Client: Here is the target, an SIS domain-containing protein from Actinomycetota: MDSGSVALLRELLSGSGWLDRARELGLALRATRSPGGLLVVGTPDEEPWHVTAHLADEARLSGLPQLAPTLVRWSPPEDAPPHLRVGLDRLEQAARGETLFVLSEQQAPVPLLERVDDARRIGATILAIEGGDPELTGLAHDAITVPRDGLVTFDGAQHLVSAAAGELERRPGLRARLASLLDKVSGPHLTD

And here is the starting minibinder: SWSADSYAEVIIYFFLVLDSPEDKRKFARKFVKLLRKLLKEYPNLSLHGYRLILKIINVMMQHVDKNTKEYKALKKLYDEVNKMYQEKKAAQ

Modelled complex:
Amino acid sequence: MDSGSVALLRELLSGSGWLDRARELGLALRATRSPGGLLVVGTPDEEPWHVTAHLADEARLSGLPQLAPTLVRWSPPEDAPPHLRVGLDRLEQAARGETLFVLSEQQAPVPLLERVDDARRIGATILAIEGGDPELTGLAHDAITVPRDGLVTFDGAQHLVSAAAGELERRPGLRARLASLLDKVSGPHLTD
Amino acid sequence: SWSADSYAEVIIYFFLVLDSPEDKRKFARKFVKLLRKLLKEYPNLSLHGYRLILKIINVMMQHVDKNTKEYKALKKLYDEVNKMYQEKKAAQ
């Protein structure tokens, strides 16, 4: 194995340990103990519909009901279905055993930071994926920072963390799932 | 401890999980720019290293529309890296 090849490929990822960090955050998400207690919130401009959908899929496919997310919306329409009509007031009720998963690619607005801080003081676990926000990371028990100019995208990091959260003994590990994907897409196009 | 193969697998994973063709094209543009810079910094990789890079580019070419500038940039990069690979293979 060539150390130069390792270094180049590591730098393409803008660092190292993405798989390990995704596993760590995924384990923290799975530690949610209360039914309906995984709360997912973003910013008014970028609400986390994709990560919510990914977590719901992982909960269903993996048989992990604690991963079933509740999307907390800034301005839910009054005519939305009840499960999509959860507003920021839900964060005031966050408690020990519940998890607040914060997705903020840009700097978190002050109203979000205030609610995150309040939830933390009540005893909720604060987890985040963010883009270099010291105030948000300072409130989080664990966070992944996604640099804006790197190869790894904010959506990609969210997807990786959601996959890691669904990892169980009954399913192939995250690395095995990645290896399976590589086998499917590698085909016979490249011969050595 | 991470191998070159593990890093390559993660790069491919991040590309494949992107939902839209435009996001895949954005990834490809960033990848081409970063790889060209890094190949100057690491001018003599192992045969296996070049092989992994060619695999990554090939995966991306399979999922980016051939009629786009991003595909053409990937193809050009593929040919350049393949030349490096073949030259190193010939020198053994």

Where do they meet?

Consultant: On a largely helical, leucine-rich surface. The binder's first helix lies against target Leu13, His159, Leu160 and Leu182, its second covers Leu8, Leu12 and Leu151, and its remaining helices reach the target's C-terminal tail. Every structure and change in binding here is computed, not measured.

Client: What is your verdict on binder swap Phe14→Leu: help, hindrance or neither?

Consultant: A predicted help, so this variant becomes the incumbent that further swaps build on. In the first helix, leucine keeps target Val152, Gly156 and Leu160 but gives up Leu13 and Trp18, while binder Trp2 picks up target Arg175. The smaller hydrophobe may fit more comfortably, though contacts alone don't explain the gain.

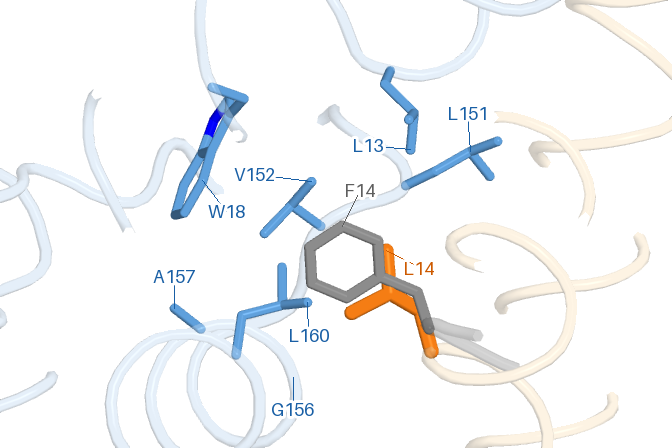
Phe14→Leu, with the old side chain gray, the new orange, and target residues including Trp18, Val152 and Leu160 blue. Throughout, dashed lines are the polar contacts of just the one model drawn; the discussion ignores those that don't recur across predictions.

Client: What is the expected effect of Glu9→Asp + Asn82→Gln?

Consultant: Essentially none is expected, and the incumbent stays. The shorter acid in the first helix still reaches target Leu182, but no longer Leu178. Position 82, in the fourth helix, makes no lasting contact with either amide.

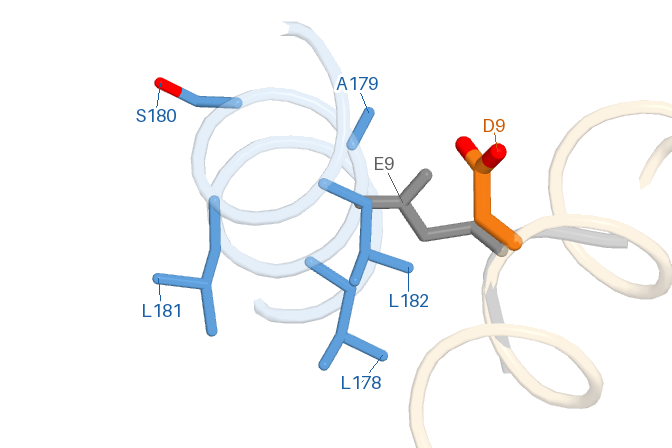
Glu9→Asp beside target Leu178, Ala179 and Leu182.

Client: Evaluate Tyr13→Gly + Leu14→Val: better, worse or equivalent?

Consultant: A far worse binder, by prediction, and it cannot be placed reliably on the target. In the incumbent, Tyr13 rests against target His159, Leu160, Leu178 and Leu181. Removing that ring and shortening its neighbour probably hollows out the interface, and both new residues favor helices less. Their effects can't be separated.

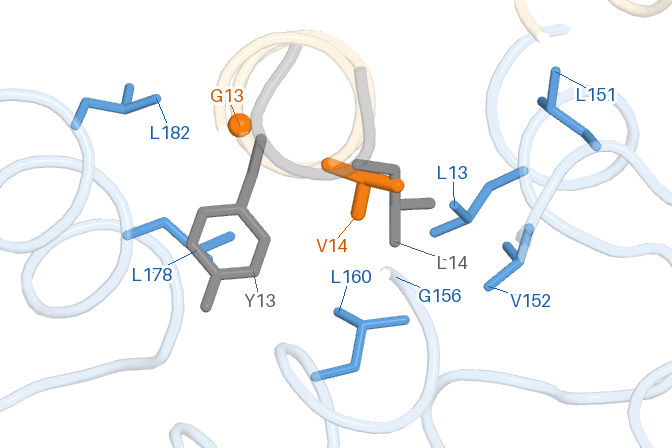
Tyr13→Gly + Leu14→Val near target Val152, Leu160 and Leu178.

Client: True or false: Leu14→Asn + Tyr85→Arg strengthens binding.

Consultant: False; modelled binding weakens. Asn14 holds target Val152 but loses Gly156 and Leu160, while fourth-helix position 85 gives up only a glancing touch on target Thr191. A polar amide in a greasy pocket is the likelier cause.

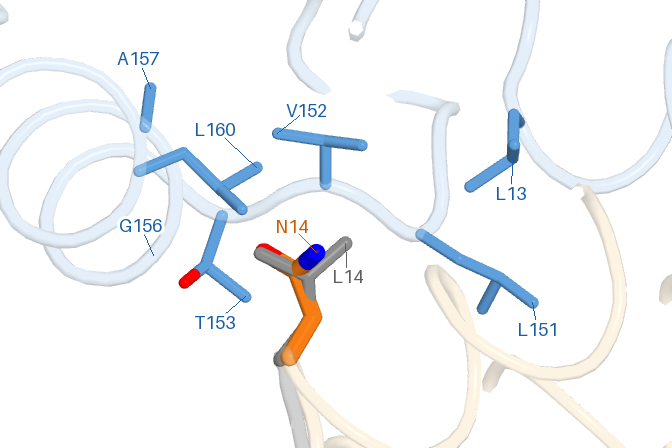
Leu14→Asn with target Val152, Gly156 and Leu160.

Client: How does Asn58→Gly change affinity?

Consultant: It is predicted to stay about level. This third-helix asparagine only brushes the target's tail around Ser186 and Leu190, so there is presumably little to lose when glycine drops that contact.

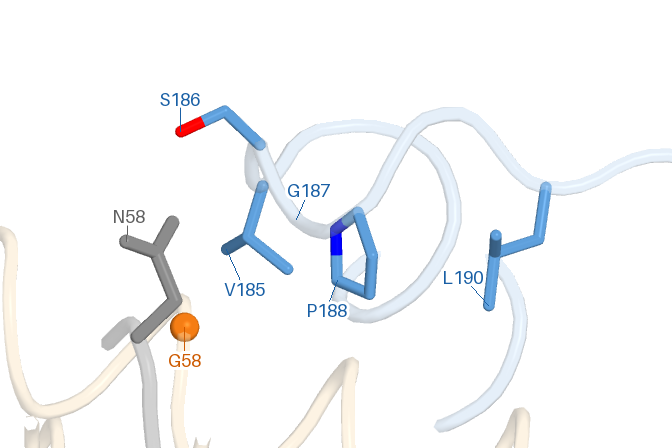
Asn58→Gly beside target Ser186, Pro188 and Leu190.

Client: Is Tyr78→Ile + Asn82→His a help, a hindrance or neither?

Consultant: Neither, really, in the predictions. A faint contact with target Leu190 passes from binder position 78 to 82, both in the fourth helix. The incumbent still carries only Phe14→Leu.

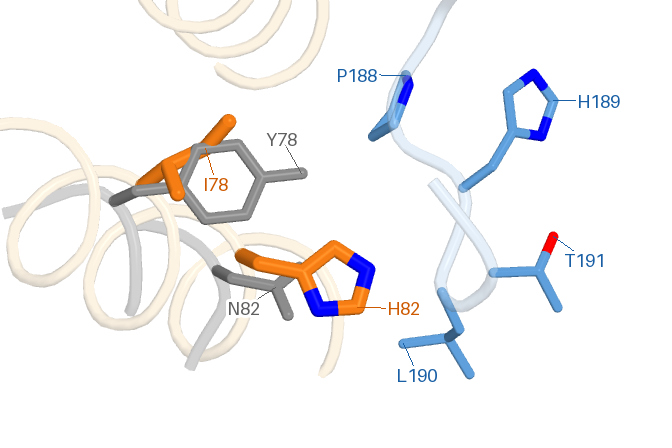
Tyr78→Ile + Asn82→His near target His189, Leu190 and Thr191.

Client: What effect should I expect from Ser46→Glu + Tyr78→Arg?

Consultant: Expect no real change in binding. Ser46, in a binder loop, hydrogen-bonds to target Asp2 and Ser5, whereas glutamate merely grazes Ser3 and Ser5. Arg78 leaves target Leu190, and binder Tyr42 stops leaning on target Glu11. Those contacts appear dispensable.

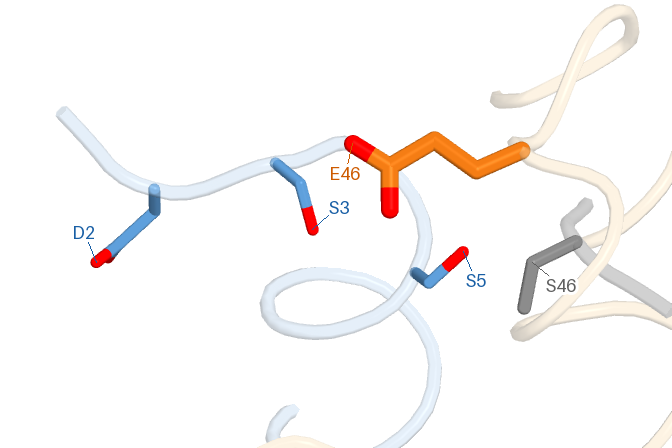
Ser46→Glu with target Asp2, Ser3 and Ser5.

Client: Does Trp2→Asp make a better, worse or equivalent binder?

Consultant: Equivalent, as modelled. Near the binder's N-terminus, tryptophan lies against target Leu19, Arg23 and Arg175 and hydrogen-bonds to Asp20. Aspartate loses all that and brings a like charge near target Asp20. The contacts don't explain this tolerance.

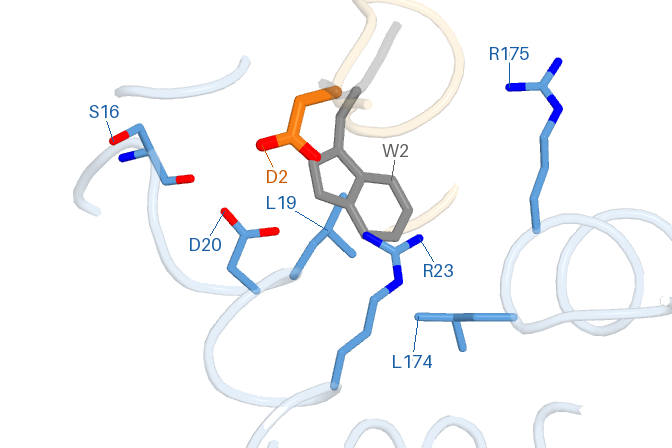
Trp2→Asp near target Leu19, Asp20, Arg23 and Arg175.

Client: True or false: Gly49→Gln + Ile53→Phe improves binding.

Consultant: False; predicted binding is far weaker, with no trustworthy arrangement of the complex. In the incumbent's third helix, Gly49 just reaches target Asp2 and Ser5, and Ile53 skims target Leu8 and Leu9. There may be no room for larger side chains, but either swap could be responsible.

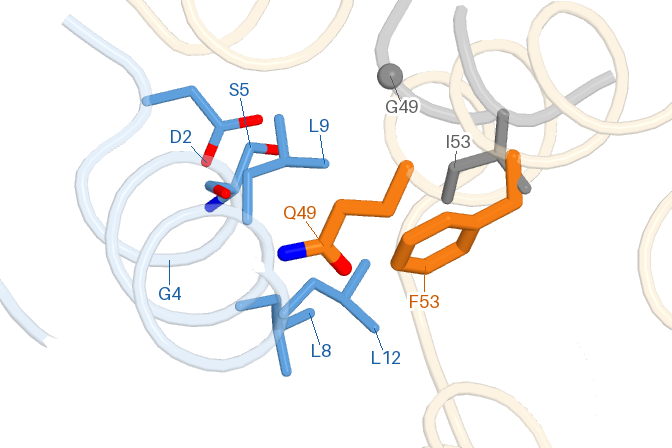
Gly49→Gln + Ile53→Phe with target Asp2, Ser5, Leu8 and Leu9.

Client: What does Ser46→Lys do to affinity?

Consultant: Probably little, going by the prediction. Lysine bonds to target Asp2 through the backbone, which needs no particular side chain, and the bond to Ser5 goes. Small packing gains and losses elsewhere may cancel. The incumbent stands.

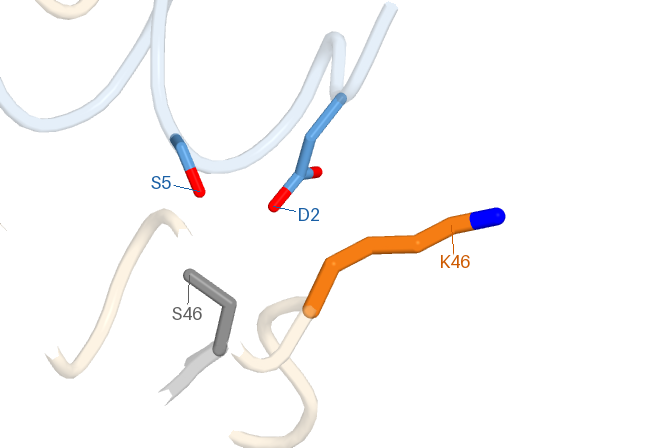
Ser46→Lys beside target Asp2 and Ser5.

Client: Your verdict on Ser6→Glu + Tyr13→Phe?

Consultant: A computed help, and both first-helix swaps join the incumbent. Where serine hardly met target Arg175, Glu6 forms a salt bridge. Phe13 keeps the ring against target His159, Leu160, Leu178 and Leu181, without a hydroxyl in those mostly oily surroundings. Either or both could supply the gain.

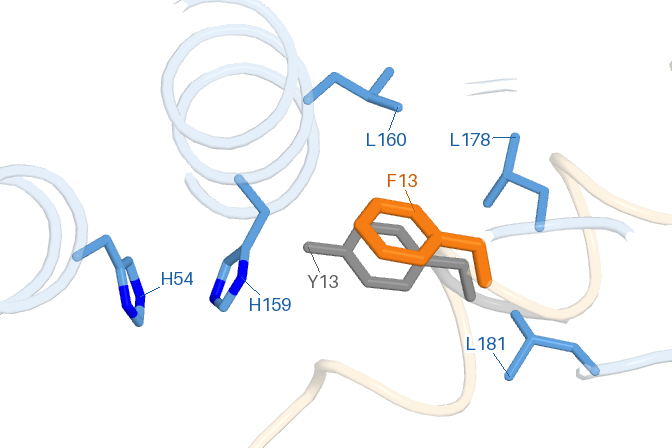
Tyr13→Phe among target His159, Leu160, Leu178 and Leu181.

Client: Briefly, what is expected of Glu9→Trp + Leu45→His?

Consultant: It is expected to enhance binding, and both swaps carry forward. Trp9 meets the same target Leu178, Ala179 and Leu182 as glutamate, without putting a charge on that nonpolar patch. In the binder loop, His45 keeps target Leu8 and trades Gly4 for hydrogen bonds to Ser5. Binder Lys30 and Tyr42 lose some contacts. Neither swap can take sole credit.

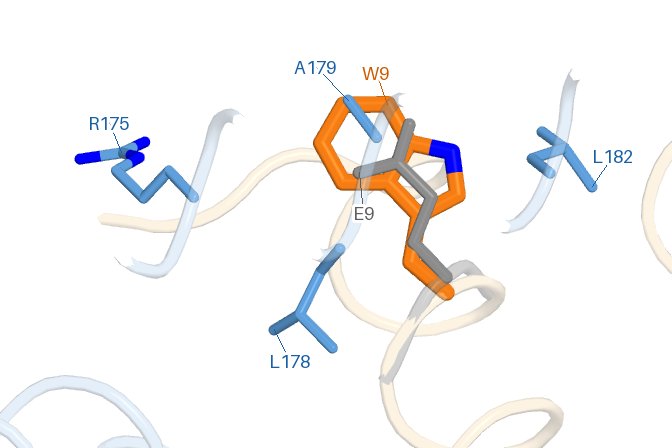
Glu9→Trp beside target Leu178, Ala179 and Leu182.

Client: Evaluate Val10→Tyr + Ile53→Met.

Consultant: A far worse binder in the predictions. First-helix Val10 sits on target Leu13 and Leu19; tyrosine leaves Leu13 and stretches to Leu160, Leu174 and Leu178. Met53 presses more closely on target Leu8. Despite the added contacts, bulk at either position may keep the helices from seating.

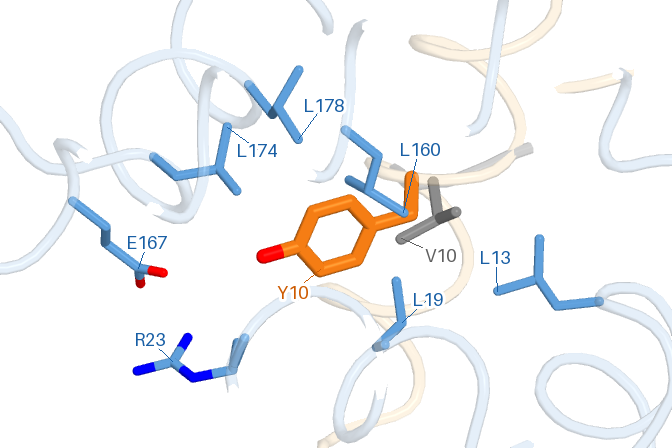
Val10→Tyr among target Leu13, Leu19, Leu160 and Leu178.

Client: True or false: Phe13→Asp + Lys55→Leu tightens binding.

Consultant: False; computed binding gets weaker. Asp13 hydrogen-bonds to target His159 but abandons Leu160, Leu178 and Leu181. Third-helix Leu55 keeps target Leu182 and adds Leu181 and Val185, which apparently cannot offset replacing a ring with a charge among leucines.

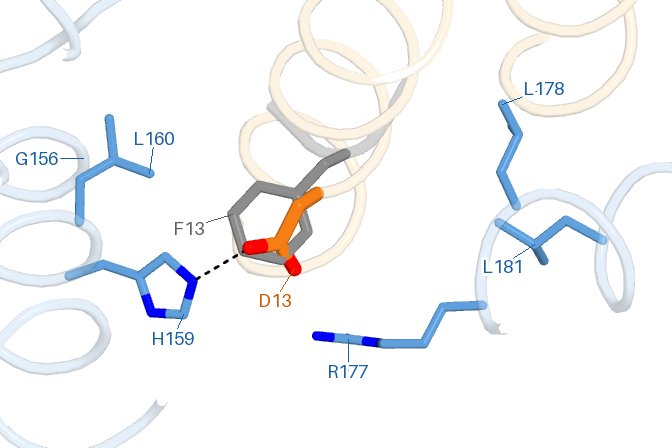
Phe13→Asp with target His159, Leu160, Leu178 and Leu181.

Client: How does Trp9→Gly change affinity?

Consultant: It is predicted to raise it greatly, making this the incumbent. Tryptophan covers target Leu178, Ala179 and Leu182, whereas glycine scarcely meets Leu178 and Leu181. Yet binder Ser1 gains a backbone hydrogen bond to target Arg175, and binder Trp2 and Tyr7 reach target Arg23 and Leu19 respectively, while some other contacts slip. Perhaps having no side chain lets the helix settle in a way that merely shortening it to aspartate does not.

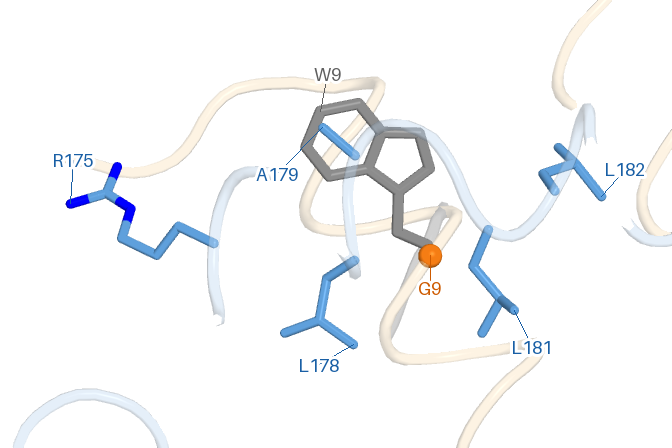
Trp9→Gly near target Arg175, Leu178, Leu181 and Leu182.

Client: Which variant ranks highest overall?

Consultant: The one carrying Ser6→Glu + Glu9→Gly + Tyr13→Phe + Phe14→Leu + Leu45→His. Its interface is confidently modelled, and it is predicted to bind far better than the start: SWSADEYAGVIIFLFLVLDSPEDKRKFARKFVKLLRKLLKEYPNHSLHGYRLILKIINVMMQHVDKNTKEYKALKKLYDEVNKMYQEKKAAQ

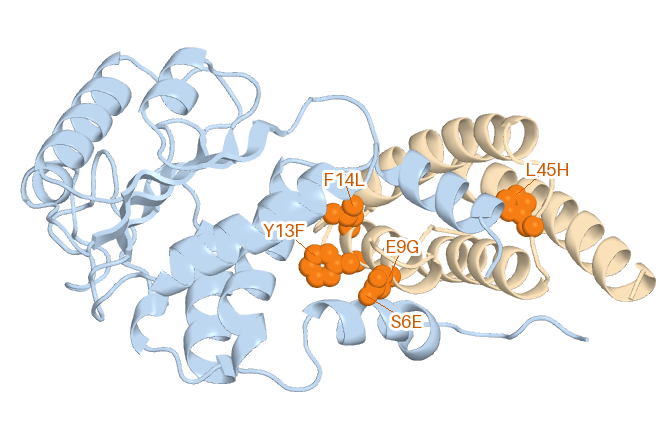
The whole final complex, with the target pale blue, the binder pale orange and side chains that differ from the start as orange spheres.

Client: So what does this target want from a binder?

Consultant: The predictions favor a closely fitted, hydrophobic first helix. The clearest evidence, from single swaps, is for glycine at binder position 9 and leucine at 14. Paired swaps support phenylalanine at 13 among the target's leucines, glutamate at 6 facing target Arg175, and histidine at 45 beside target Ser5. The second helix's nonpolar face covers target Leu8, Leu12 and Leu151, though no variant tests it.

They disfavor tiny or polar residues at binder positions 13 and 14, and added bulk at 10, 49 and 53, although all those warnings come from paired swaps. Positions 2, 46, 58, 78 and 82 tolerate the replacements tried. On this surface, fit appears to matter more than extra contact.